Substitutions in a minibinder against a DnaA C-terminal domain protein

The target is a protein from Candidatus Roizmanbacteria that contains a C-terminal domain of the kind found in the chromosomal replication initiator DnaA. The design is a helical minibinder of 64 residues.

Target sequence: MCRSSHVRFIRAYPQEEETVKIRKQRAALDRIIATVADYYRLDTSEILGHSRTQRRVEARQIVMWLMRTRSTASFPEIGVLMDRHHSTILHGCAKIERLIKRDAELREDLRRIQVRLDSQLMK

Starting binder sequence: SELLRSLSPEQRALLREMIRIMLDEDDDGSDFDRAYRRIERRFGEKKAYDIFFLAMELIEEEEQ

Co-folded model of the target and the binder:
């Protein structure tokens, strides 16, 4: 008889769905930033900033790579979250992918960082 | 690959430039961003992604 109220909930505004998605992506990114910053003994502001020193650029690129591999966020979505054009995200991810193949210390760093991130999800 | 054969001469020149920039260990992303945006503006987002991933494939083949 009654067309259930479930139909009304299906008509949620697209902007509201995008807001929830962005909030979840922001939370995931914040966890990754905090974990990477702690691992390399950097302030999170150093990762979020536009500094071009090699150490901060590398840590920032690791954050980009982790966000890309551990979430469903697209390159443009990560770009918005990090206040960078998505081509910067592509470049950072590509650089980390190439370094992983030839840098055992980086591979071990990424393994340890991911273990820390995984332990946060178990709680 | 079939994608490489399907590119116009202009697109192939842009692919070669992108590869050169991606191999530049000193680029902090600025040159790459400029090159990627040029492709995106001319040919759209999908073509820019396709050319980027093709560049990655070609780099991997040369490093073997």

The site centres on a helical stretch of the target from H86 to R102. Its polar H86, S87 and T88 follow the loop residue H85, its middle presents L90, H91 and A94, and its far end carries the basic K95, R98, K101 and R102. Target R52, in a loop, and the helical V57 and Q61 lie alongside. All structures and binding outcomes described here come from computation, and none has been measured.

Step 1, D27E, is predicted to leave the stability of the complex about unchanged. Binder D27 sits in a loop and only grazes target H91 and K95, whereas the longer glutamate forms a hydrogen bond to H91. Binder D24 and D33 gain hydrogen bonds to target K95 and T88, respectively, but binder D28 loses its packing against target R52. These changes may offset one another, and the starting design is kept.

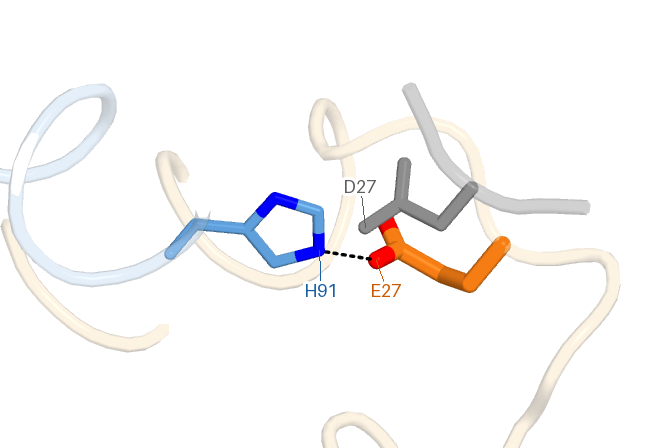
Binder D27E beside target H91, with the old side chain in gray, the new one in orange and the target in blue. Dashes in these pictures mark polar contacts in a single prediction; the discussion ignores those that don't recur across predictions.

In step 2, F32S is predicted to destabilize the complex greatly. From the binder's third helix, F32 lies against target S87, L90 and H91. The serine variant cannot be placed on the target with confidence, so its contacts are unknown, but a small polar side chain probably leaves much of this patch uncovered.

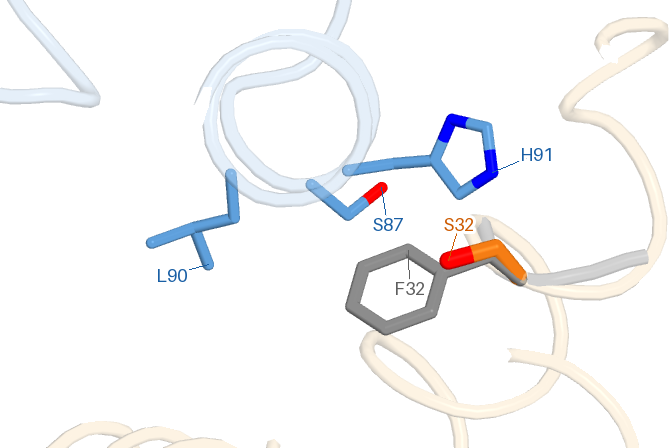
Binder F32S, laid onto the earlier design's pose, with target S87, L90 and H91.

Step 3 tries F32A, which is predicted to destabilize the complex. Alanine keeps the position nonpolar but removes the ring that meets target S87, L90 and H91, and again no reliable binding arrangement emerges. A methyl group appears too small to stand in for the ring.

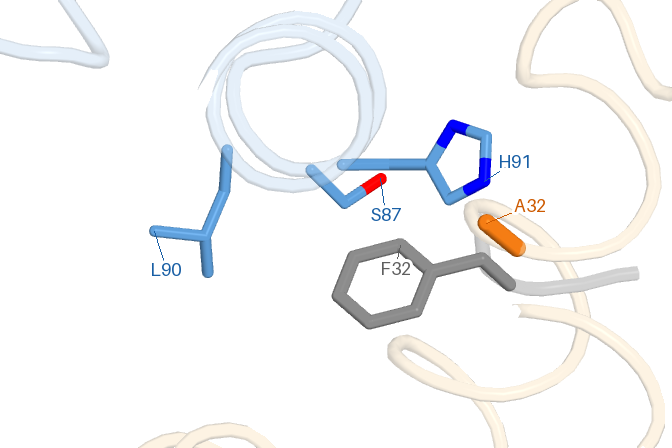
Binder F32A with target S87, L90 and H91.

F32L, in step 4, is predicted to destabilize the complex severely. Although leucine is large and hydrophobic, this variant also has no dependable placement. This suggests that the patch around target L90 and H91 suits the flat aromatic shape of phenylalanine, beyond its hydrophobicity alone.

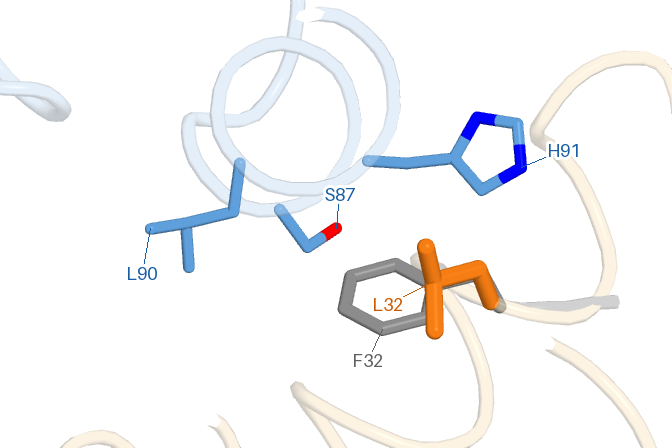
Binder F32L, superimposed on the earlier design's pose, near target S87, L90 and H91.

Step 5 introduces F32T and is predicted to destabilize the complex by a wide margin. Short, branched threonine is unlikely to span target S87, L90 and H91 as the ring does, and the binder's position is uncertain. The contacts do not explain why alanine costs less than the other replacements. Binder F32 stays.

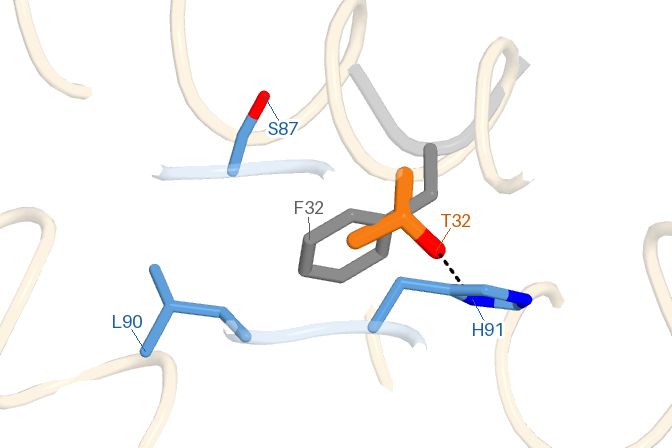
Binder F32T alongside target S87, L90 and H91.

The substitution in step 6, Y36N, is predicted to destabilize the complex. Binder Y36 lies one helical turn beyond F32 and rests against target H86, S87 and L90. Asparagine can form hydrogen bonds but lacks the broad ring, so lost packing is a plausible cause, although the variant's own contacts cannot be established.

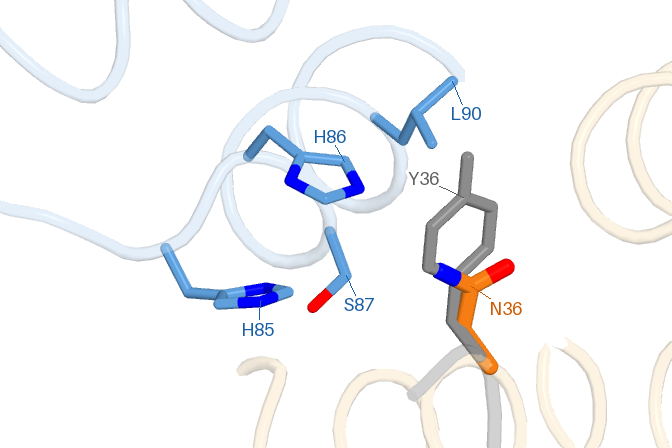
Binder Y36N with target H85, H86, S87 and L90.

With L23F in step 7, predicted stability stays about the same. Binder L23, in the second helix, makes only glancing contact with target R98, and phenylalanine does no more. The added ring seems to find nothing useful at this edge of the interface, and it is not carried forward.

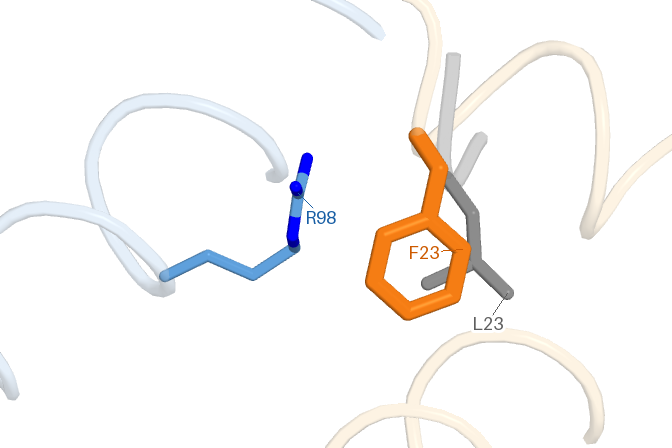
Binder L23F and target R98.

Step 8, Y36S, is predicted to destabilize the complex. Serine retains a hydroxyl group but not the ring that meets target H86, S87 and L90, and the variant yields no trustworthy binding geometry. Together with Y36N, this suggests that polarity cannot replace tyrosine's reach and surface.

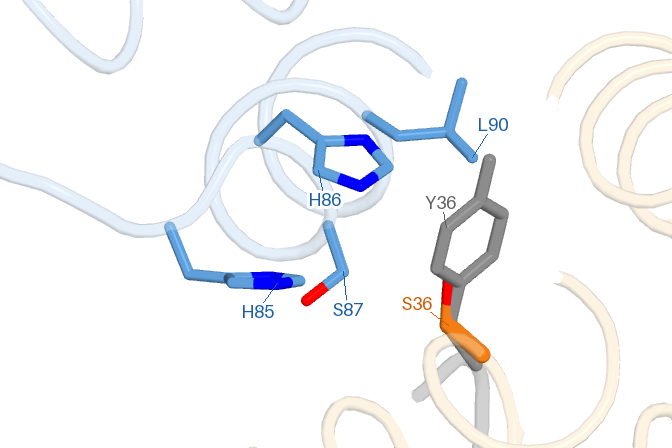
Binder Y36S near target H85, H86, S87 and L90.

In step 9, Y49M is predicted to destabilize the complex. Binder Y49, in the fourth helix, leans against target F75 and L90. Flexible methionine may cover these nonpolar residues less well than a rigid ring, though the variant's placement is too uncertain to show this. The starting design remains the best design so far.

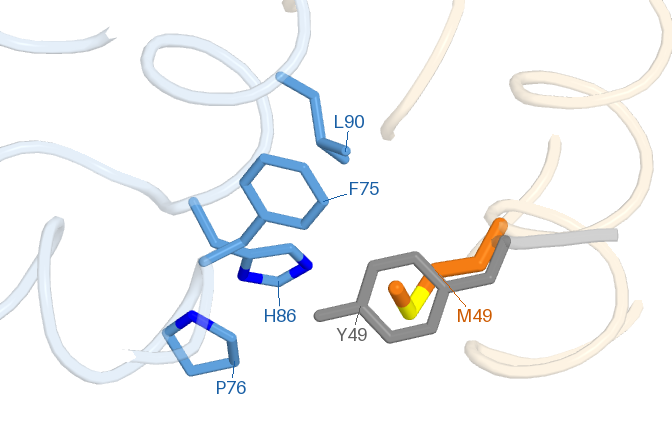
Binder Y49M with target F75, P76, H86 and L90.

Step 10 introduces D33S, which is predicted to stabilize the complex greatly. Binder D33, in the third helix, forms a hydrogen bond to target S87, and serine keeps that bond with a smaller, uncharged side chain. Elsewhere, binder D28 gains packing against target V57, and binder I59 against target R98. Serine may let the surfaces settle closer, or spare the cost of partly burying a charge. D33S is carried forward in the best design so far.

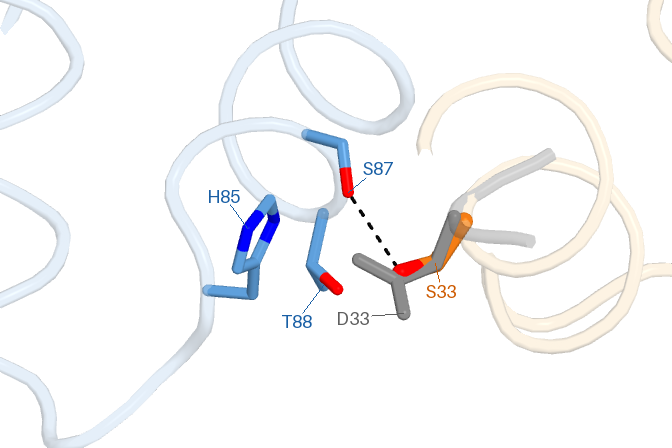
Binder D33S with target H85, S87 and T88.

Step 11 repeats D27E, now alongside S33, and it is predicted to destabilize the complex. Binder D27 lightly brushes target Q61, H91 and K95, while glutamate lies against H91 without the hydrogen bond seen in step 1. Its charge may be poorly accommodated there, so a substitution that is neutral in one design can be costly in a close relative. D27 is retained.

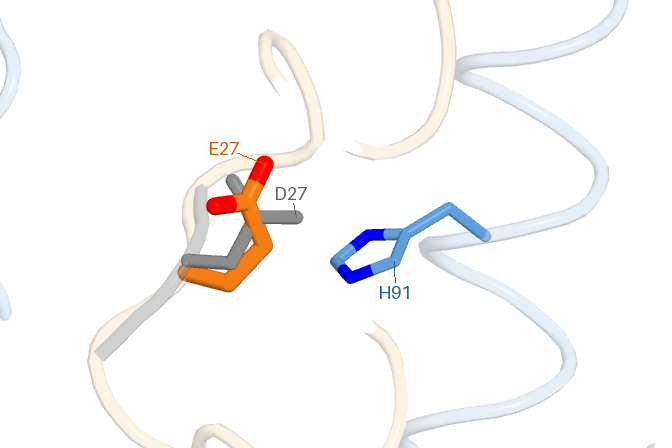
Binder D27E next to target H91.

R37Q, in step 12, is predicted to stabilize the complex. At this position in the binder's third helix, both arginine and glutamine rest against target H85, and binder E45 now gains a hydrogen bond to target H86. That bond may contribute, as may the removal of a positive charge facing a basic target. The best design so far now carries D33S and R37Q.

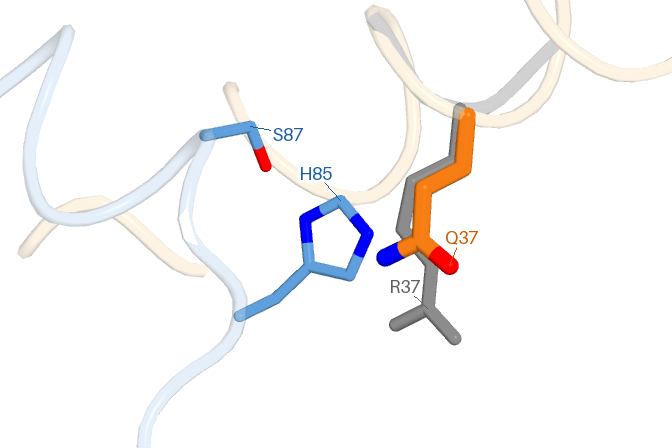
Binder R37Q with target H85 and S87.

Step 13, L23R, is predicted to have little effect on stability. Arginine, like leucine, only skims target R98, and the hydrogen bond from binder E45 to target H86 disappears. Position 23 thus seems tolerant of quite different side chains, and the E45 bond may matter little by itself. L23 stays.

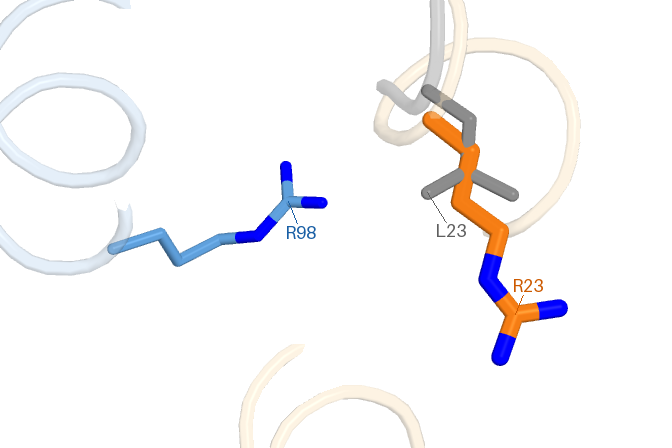
Binder L23R and target R98.

In step 14, D27P is predicted to destabilize the complex strongly. The loop aspartate has only marginal contact with target R52, Q61, H91 and K95, whereas proline's backbone forms a hydrogen bond to Q61. Binder E40 also replaces E45 as the hydrogen-bond partner of target H86. These contacts do not explain so large a penalty, but proline may strain the loop, and it removes a negative charge near basic target residues. The substitution is dropped.

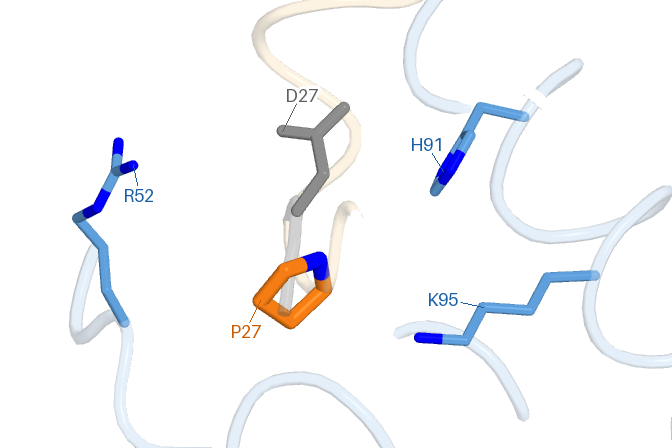
Binder D27P with target R52, H91 and K95.

Step 15 tries S33L, which is predicted to destabilize the complex greatly. Leucine gives up serine's hydrogen bond to target S87 and lies against H85 instead. Binder Y36 gains contacts with target H85 and H86, but binder I59 loses its packing against R98. A bulky nonpolar group probably fits this polar spot poorly and shifts the binder, and S33 is kept.

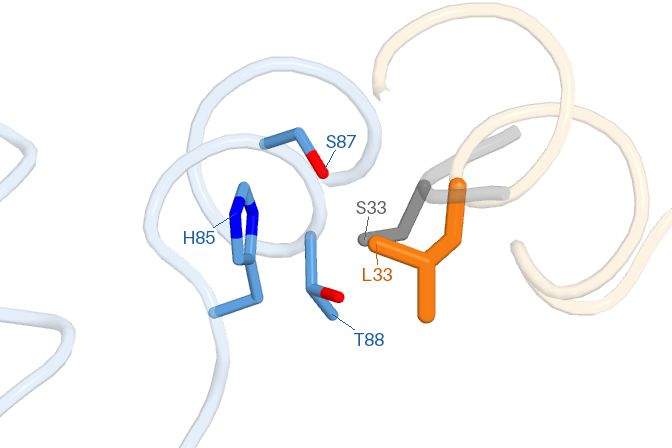
Binder S33L near target H85, S87 and T88.

D28Y, in step 16, is predicted to destabilize the complex severely. From its loop, binder D28 packs against target R52 and V57 and forms a salt bridge with R52, whereas tyrosine keeps only the V57 contact. Target H86 gains contacts with binder Y36, E40 and Y49 and loses its bond to E45. The lost pairing with R52 is the likeliest cause of the penalty, and D28 is retained.

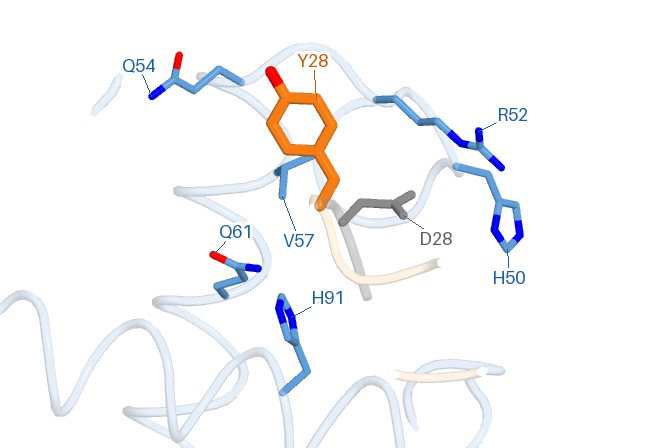
Binder D28Y with target H50, R52, Q54, V57, Q61 and H91.

The best design overall carries D33S and R37Q. Together they are predicted to stabilize the complex greatly relative to the start, and the interface is modelled with confidence.

Final binder sequence: SELLRSLSPEQRALLREMIRIMLDEDDDGSDFSRAYQRIERRFGEKKAYDIFFLAMELIEEEEQ

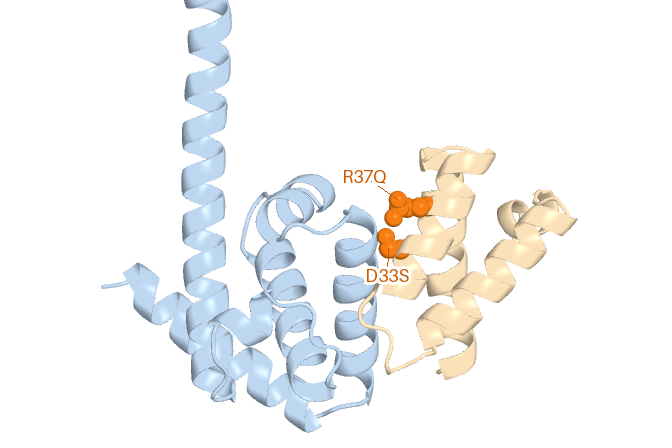
The whole final complex, with the target in pale blue, the binder in pale orange and the side chains that differ from the start as orange spheres.

Against this target, the predictions favor an aromatic centre, with binder F32 against target S87 and H91, Y36 against S87 and L90, and Y49 against L90. Beside it, they favor a small, neutral hydrogen-bonding residue at binder position 33, facing target S87, and glutamine over arginine at position 37, facing target H85. In the binder's loop, they favor aspartate at position 27 and at position 28, which pairs with target R52.

The modelled interface also places binder F52 and M56 against target A94 and binder I59 against R98. The backbones of binder M22 and E25 bond to target R98 and K95, and binder E25, E60 and E63 form salt bridges with target R102, K101 and R98, respectively, although no step tests these positions. Binder position 23 appears permissive. The predictions argue against smaller or nonaromatic residues at binder positions 32, 36 and 49, leucine or a return to aspartate at 33, proline or glutamate at 27, and trading the charge at 28 for an aromatic ring.